Target: STAS-like domain-containing protein from Enterobacterales

Target sequence: MMTKAEGDIMKDVMIDVAKDFSDDPFGRYEDDGKFNAGAFRDNILIPELKKAIENGNTKITIDFSGVPVGLGSSFIEEVFGGLIRNGFNPKQISDIIIYKFPLPFYEIQAKKFMAIEWDKKKREG

Starting minibinder sequence: SNTVTVVTDFLIVDEDDDEERVETEIVVDPNDPTSLEAKARRLLARMRELGGEEYEELFDAMTIANQIELILGLIAQAGPGASVVTYDLLLPRR

A model of the two together, with the target as the first chain:
Amino acid sequence: MMTKAEGDIMKDVMIDVAKDFSDDPFGRYEDDGKFNAGAFRDNILIPELKKAIENGNTKITIDFSGVPVGLGSSFIEEVFGGLIRNGFNPKQISDIIIYKFPLPFYEIQAKKFMAIEWDKKKREG
Amino acid sequence: SNTVTVVTDFLIVDEDDDEERVETEIVVDPNDPTSLEAKARRLLARMRELGGEEYEELFDAMTIANQIELILGLIAQAGPGASVVTYDLLLPRR
């Protein structure tokens, strides 16, 4: 019985963006460069988010502290607004994702970009 | 004095899905806190005007301290001797 409780505890995930992806992420799409927001979202974040939703009681910390200041708003919008466009909803994201940005400015943007996309989906649906 | 020009691009998508790029420029002295605060207030106020209703809640959530931290972070990242720094606030989706 201890093994089940240990398994739940061991499910928390740390994504160190600078080490696990790039210390210079930029842009939205493949044409913007190798380390673009779409690549981060699709190859790292969504796979982990799907696992966390399936397993329950899992947190994902996304740590941008190793990324230079000046990370563009397009990267942030495509990652997080892109989660909503890819079918996740704000409750799923808020239940799982813990943000670690070098400035509060970025977390404010991420949350607002998701809200904008969510509002668009409600109007369409 | 050791001033730096901060250029911020804000991209707007109007009702017809047309993109408009608007640049806002301020000149700051990072070693003069009073002047820096005044310039950050002007920058944030300008961004509110450009963003309109769509981004009103975004800019309402931002503080002058957040804006100062961004400006100083950009200058620090550019390194010694930089006279201009640029920040792309939003690029349109393709």

All structures and outcomes here are computational predictions, none confirmed by experiment.

## Variant 1

Q: How does p.Pro92Val, in the binder's third strand, affect the starting design?

A: The variant ranks far higher and becomes the parent sequence. Pro92 only grazes target Arg28, whereas Val92 rests against target Ile116. The binder shifts, bringing its Asn66 against target Leu103 and Pro104, while its Gln77 and Leu91 lose hydrogen bonds and Asp88 gains one. Valine probably suits both the strand and its nonpolar neighbour.

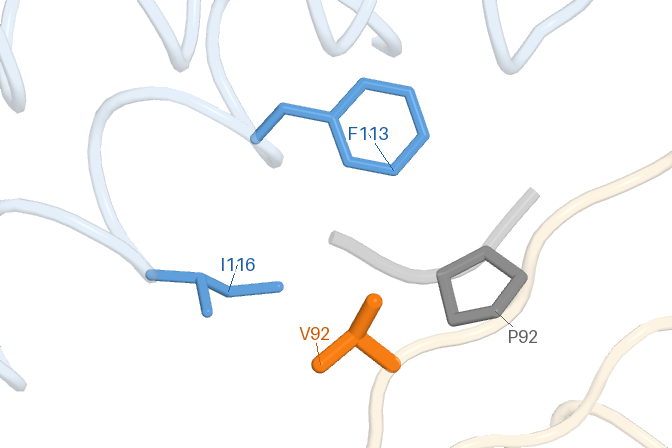
The p.Pro92Val site with target Phe113 and Ile116, the old binder overlaid on the new pose (old side chain gray, new orange, target residues blue). In every panel, a dashed line is a polar contact in that particular model; the text follows the consensus of the predictions, so the two can differ.

## Variant 2

Q: What follows from p.Gln77Ile in the binder's third helix?

A: It ranks lower, so the parent sequence stays. Both side chains contact target Pro68, leaving the drop unexplained by contacts, though isoleucine lacks glutamine's hydrogen-bonding amide.

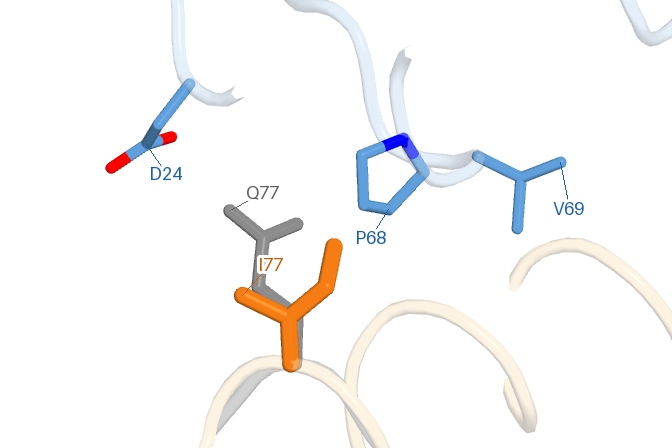
The p.Gln77Ile site with target Asp24, Pro68 and Val69.

## Variant 3

Q: How does p.Tyr87Glu, in the third strand, fare?

A: It ranks far worse and is dropped. Tyr87 lightly touches target Gly70, Leu71, Gly72, Phe105 and Gln109; with glutamate, the binder cannot be placed reliably. This partly nonpolar site may prefer a ring to a charge.

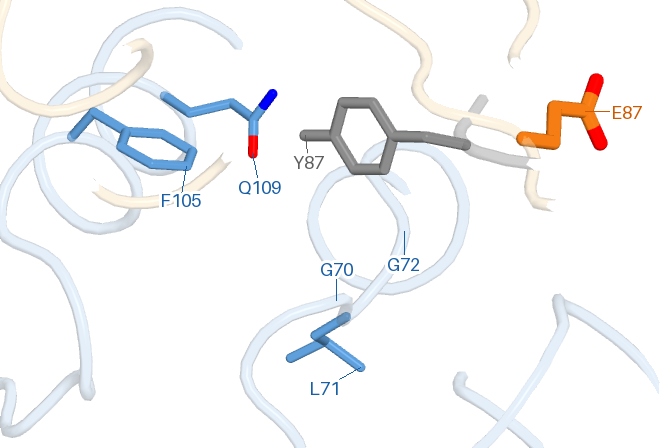
The p.Tyr87Glu variant overlaid on the earlier pose, with target Gly70, Leu71, Gly72, Phe105 and Gln109.

## Variant 4

Q: What do p.Asn66Asp and p.Gln67Leu do together in the third helix?

A: The pair ranks higher and is carried forward. Asn66 contacts target Leu103 and Pro104, while Asp66 keeps only Leu103. Binder position 67 has no consistent partner before or after, so the contacts do not explain the gain.

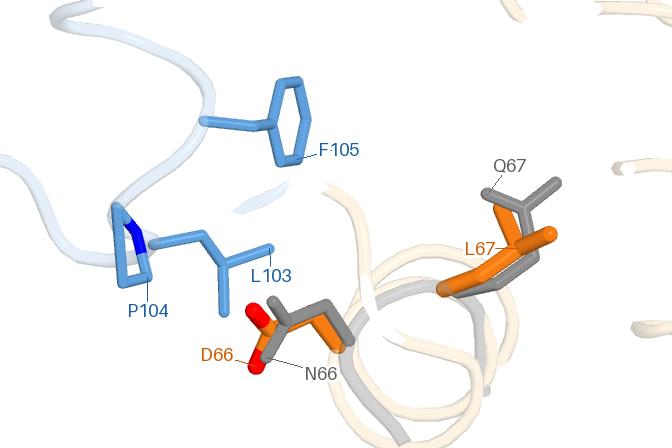
The p.Asn66Asp and p.Gln67Leu sites with target Leu103, Pro104 and Phe105.

## Variant 5

Q: What happens with p.Leu74Gly in the third helix and p.Leu89Phe in the third strand?

A: This variant ranks far lower, and neither substitution is kept. Leu74 lies against target Gly70, whereas Gly74 merely brushes target Val69. Binder residue 89 skims target Ser73 and Gln109 either way. Glycine may cost packing and helix stability, but its effect is not isolated.

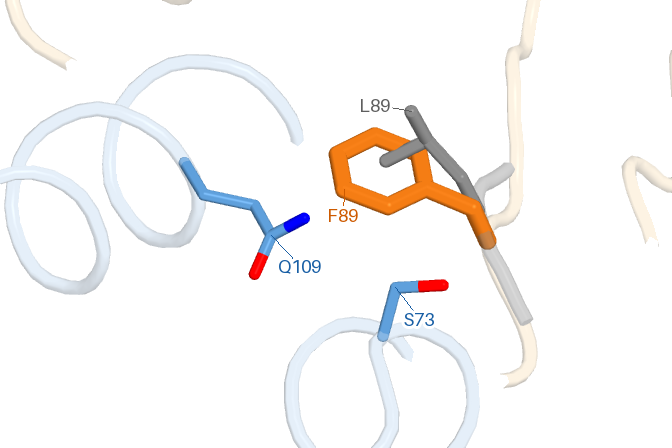
The p.Leu89Phe site with target Ser73 and Gln109.

## Variant 6

Q: How does the design respond to p.Thr8Val (first strand), p.Glu69Lys (third helix) and p.Leu91Phe (third strand)?

A: It ranks better, and all three enter the parent sequence. Binder positions 8 and 91 still lack consistent contacts, and Lys69 meets target Leu103 as glutamate does. Nearby, binder Asp66 gains target Pro104 and Phe105, and binder Leu67 also reaches that phenylalanine. Closer seating of the helix may explain the gain, though no single substitution can be credited.

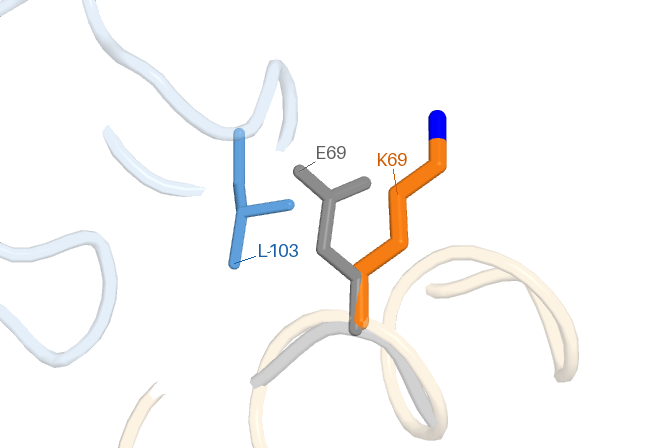
The p.Glu69Lys site with target Leu103.

## Variant 7

Q: What comes of p.Leu58Asn (second helix), p.Asp66Leu (third helix) and p.Arg94Tyr (C-terminus)?

A: The combination ranks far worse and is discarded. Asn58 loses leucine's contacts with target Phe105, Ile108 and Gln109, and Leu66 retains only target Pro104. Tyr94 gives up arginine's salt bridge to target Asp119 and just grazes target Ile116 and Arg123. Lost nonpolar packing and lost charge pairing could both contribute.

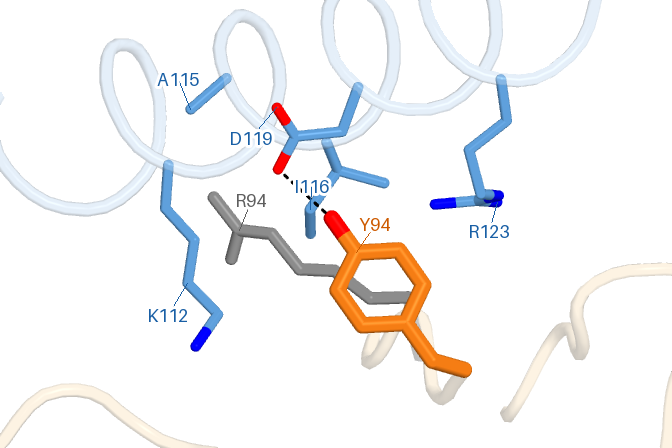
The p.Arg94Tyr site with target Lys112, Ile116, Asp119 and Arg123.

## Variant 8

Q: Where does p.Glu54Lys, in a loop, place the design when combined with p.Leu74Phe in the third helix?

A: It ranks far lower, leaving the parent sequence unchanged. Binder residue 54 keeps its packing and backbone hydrogen bond with target Lys112, but now shares that residue's charge. Phe74 sits more firmly than leucine on target Gly70. Binder Leu70 replaces Asp66 and Leu67 against target Phe105, and binder Gln77 loses a hydrogen bond to target Asp24, suggesting a displaced helix.

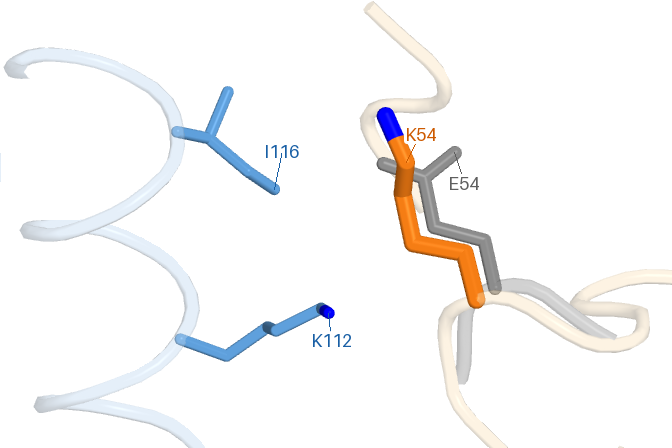
The p.Glu54Lys site with target Lys112 and Ile116.

## Variant 9

Q: What is the effect of p.Leu58His in the second helix with p.Asp88Asn in the third strand?

A: Together they rank far worse and are dropped. His58 hydrogen-bonds to the backbone of target Phe105 but loses target Ile108. Asp88 contacts target Gly72 and hydrogen-bonds to target Ser73 and Ser74, whereas Asn88 scarcely reaches Ser73. A carboxylate probably suits these serines and their backbone NH groups better than an amide does.

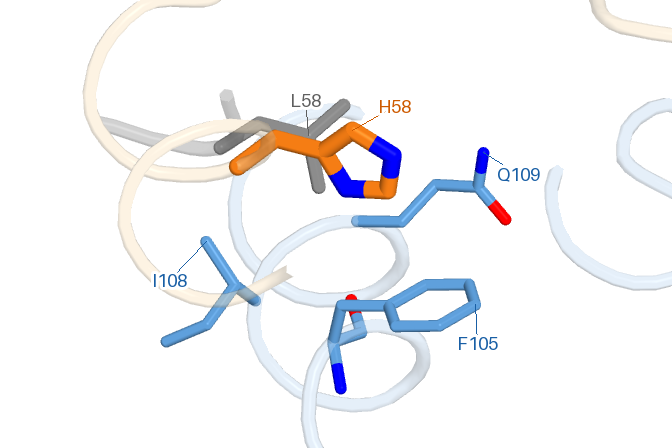
The p.Leu58His site with target Phe105, Ile108 and Gln109.

## Variant 10

Q: How do p.Pro33Asp (first helix) and p.Tyr55Phe (loop) compare with the parent sequence?

A: They rank lower and are not kept. Binder position 33 has no stable contact either way. Phe55 adds target Phe113 and Ile116 to tyrosine's contact with Lys112, but binder Val92 loses that same Phe113, and binder Leu67 and Leu90 also lose packing. The new contacts may come at the expense of existing ones.

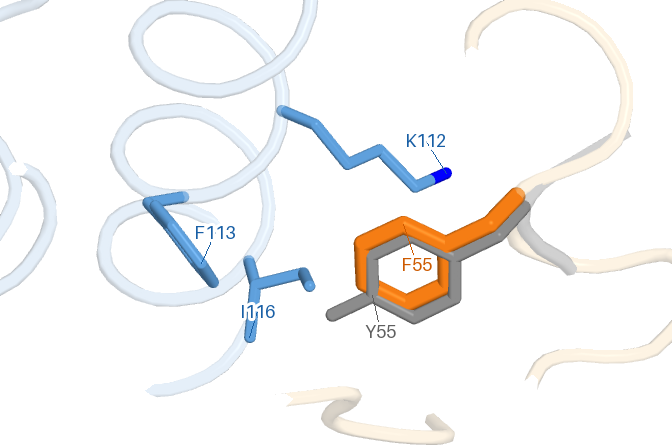
The p.Tyr55Phe site with target Lys112, Phe113 and Ile116.

## Variant 11

Q: What results from p.Glu54Arg (loop), p.Leu70Phe (third helix) and p.Leu90Ala (third strand)?

A: The trio ranks far lower and is set aside. Arg54 reaches target Ile116 but lies near the target's positive Lys112 and Arg123. Phe70 keeps target Leu103 and adds Phe105. Ala90 makes a backbone hydrogen bond to target Ser73 but forfeits leucine's packing against target Ser73, Glu77 and Phe113. Repulsion and unfilled space are both plausible causes.

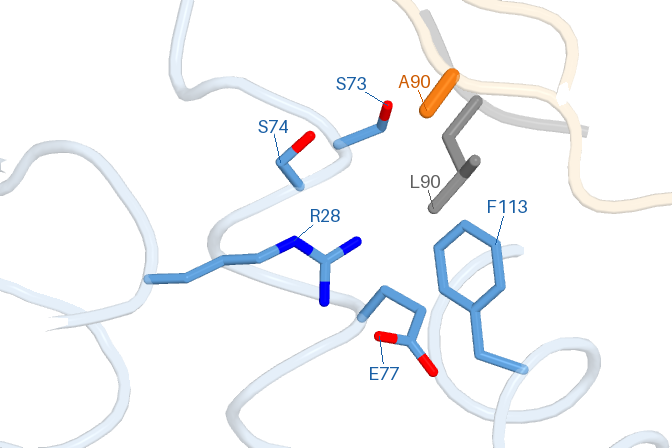
The p.Leu90Ala site with target Ser73, Glu77 and Phe113.

## Variant 12

Q: What does p.Met62Arg do in the loop between the second and third helices?

A: It ranks far worse, so methionine stays. Met62 nestles against target Phe105, while Arg62 finds no steady partner. Binder Leu67 and Leu70 also lose target Phe105 and Leu103, respectively. This hydrophobic patch appears to accommodate arginine poorly here.

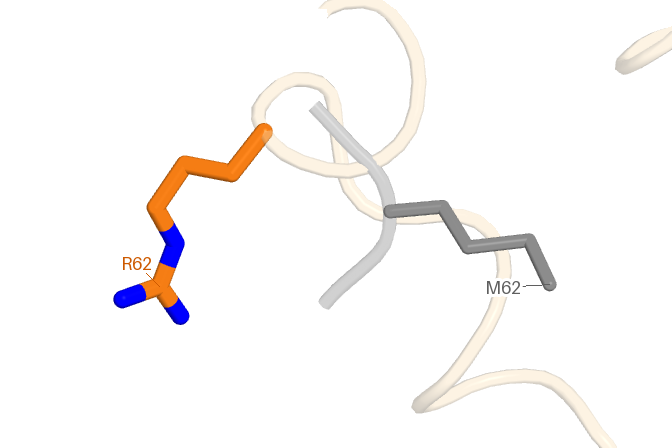
The p.Met62Arg site, the old binder overlaid on the new pose, with no target residue near enough to draw.

## Variant 13

Q: How do the loop substitutions p.Glu54Asp and p.Tyr55Asn fare?

A: The variant ranks about level with the parent sequence, which is retained. Asp54 loses glutamate's packing against target Lys112 but keeps the backbone hydrogen bond, and Asn55 touches that lysine as tyrosine does. Despite some lost packing elsewhere, the loop seems to tolerate smaller polar residues that preserve its charge.

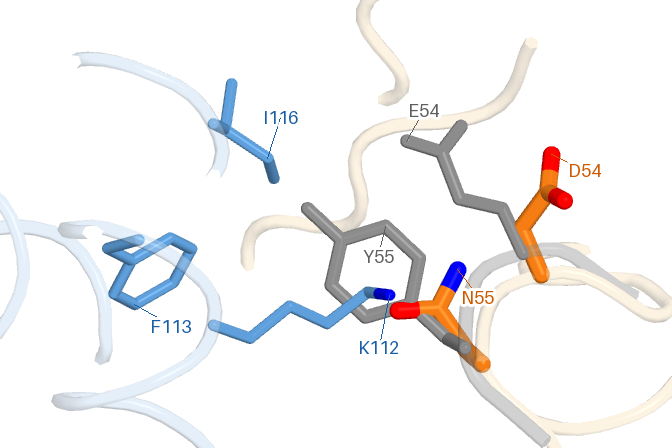
The p.Glu54Asp and p.Tyr55Asn sites with target Lys112, Phe113 and Ile116.

## Variant 14

Q: What follows from p.Ala61Asp in the second helix and p.Lys69Gln in the third?

A: The design ranks far lower, and both are discarded. Binder positions 61 and 69 still contact target Ile108 and Leu103, respectively, but binder Asp66 and Leu67 lose packing. A carboxylate against isoleucine may be costly, although the two substitutions are not separated.

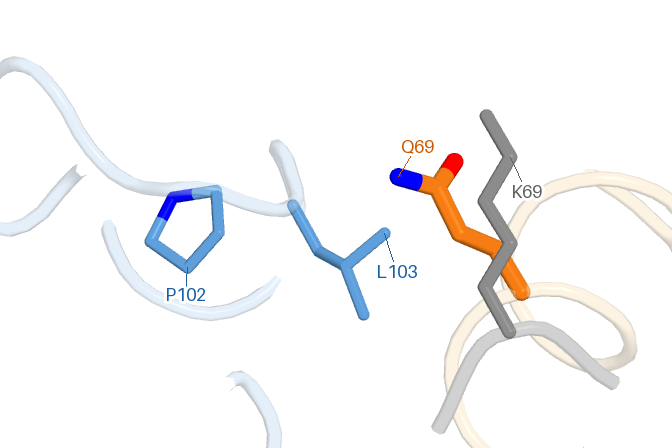
The p.Lys69Gln site with target Pro102 and Leu103.

## Variant 15

Q: What happens when p.Tyr87Met in the third strand accompanies p.Arg94Ile at the C-terminus?

A: This pair ranks far worse and is not adopted. In the parent sequence, Tyr87 lies against target Gly70 and Leu71, hydrogen-bonding to the latter's backbone and to target Tyr106. Met87 holds no lasting contact. Ile94 keeps target Ile116 but loses the salt bridge to target Asp119. Nonpolar bulk alone seems insufficient at one or both positions.

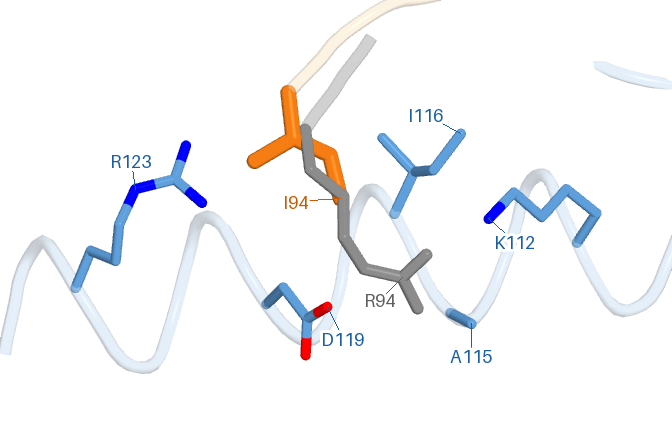
The p.Arg94Ile site with target Lys112, Ile116 and Asp119.

## Variant 16

Q: How does p.Ala61Trp, in the second helix, affect the design?

A: It ranks lower, and alanine remains. Trp61 adds target Pro104 and Phe105 to alanine's contact with Ile108, but binder Asp66 loses both, and binder Leu67 loses target Phe105. The large ring probably crowds out the third helix.

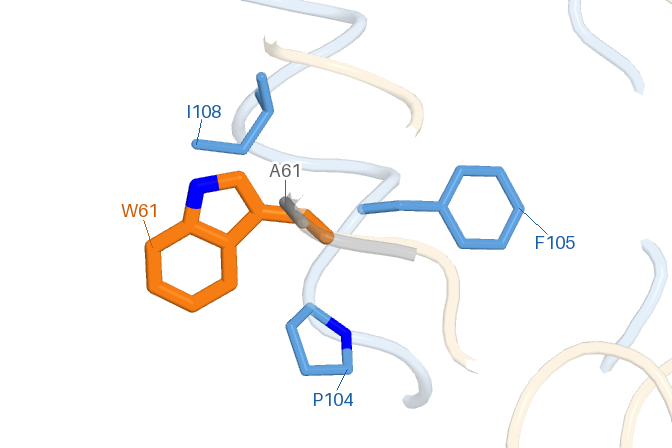
The p.Ala61Trp site with target Pro104, Phe105 and Ile108.

## What the predictions favor

Variant 6 is the best design and ranks far higher than the start. It carries p.Thr8Val, p.Asn66Asp, p.Gln67Leu, p.Glu69Lys, p.Leu91Phe and p.Pro92Val.

Final sequence: SNTVTVVVDFLIVDEDDDEERVETEIVVDPNDPTSLEAKARRLLARMRELGGEEYEELFDAMTIADLIKLILGLIAQAGPGASVVTYDLLFVRR

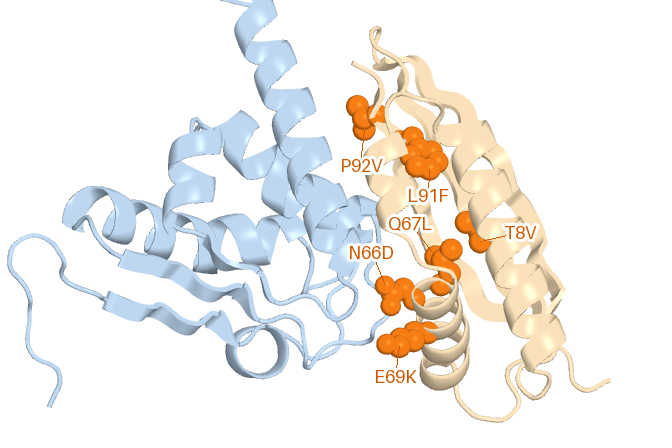
The final complex, with the target pale blue, the binder pale orange and side chains that differ from the start as orange spheres.

Along the binder's third strand and tail, the predictions favor valine over proline at 92, facing target Phe113 and Ile116, and a hydrogen-bonding aromatic, tyrosine, at 87. Combined substitutions suggest, less directly, keeping aspartate at 88 for target Ser73 and Ser74, leucine at 90 for target Phe113, and arginine at 94 for target Asp119.

The target's hydrophobic patch from Leu103 to Ile108 is best served by nonpolar binder Leu58, Met62, Leu67 and Leu70, with a small Ala61 and with Asp66 and Lys69 alongside. Binder position 77 favors glutamine, which can hydrogen-bond to target Asp24.

The predictions argue against charge at binder positions 62 and 87 and tryptophan at 61. More tentatively, they disfavor aspartate at 61, positive charge at 54, and glycine or phenylalanine at 74. Side chains that gain contacts by displacing their neighbours are best avoided.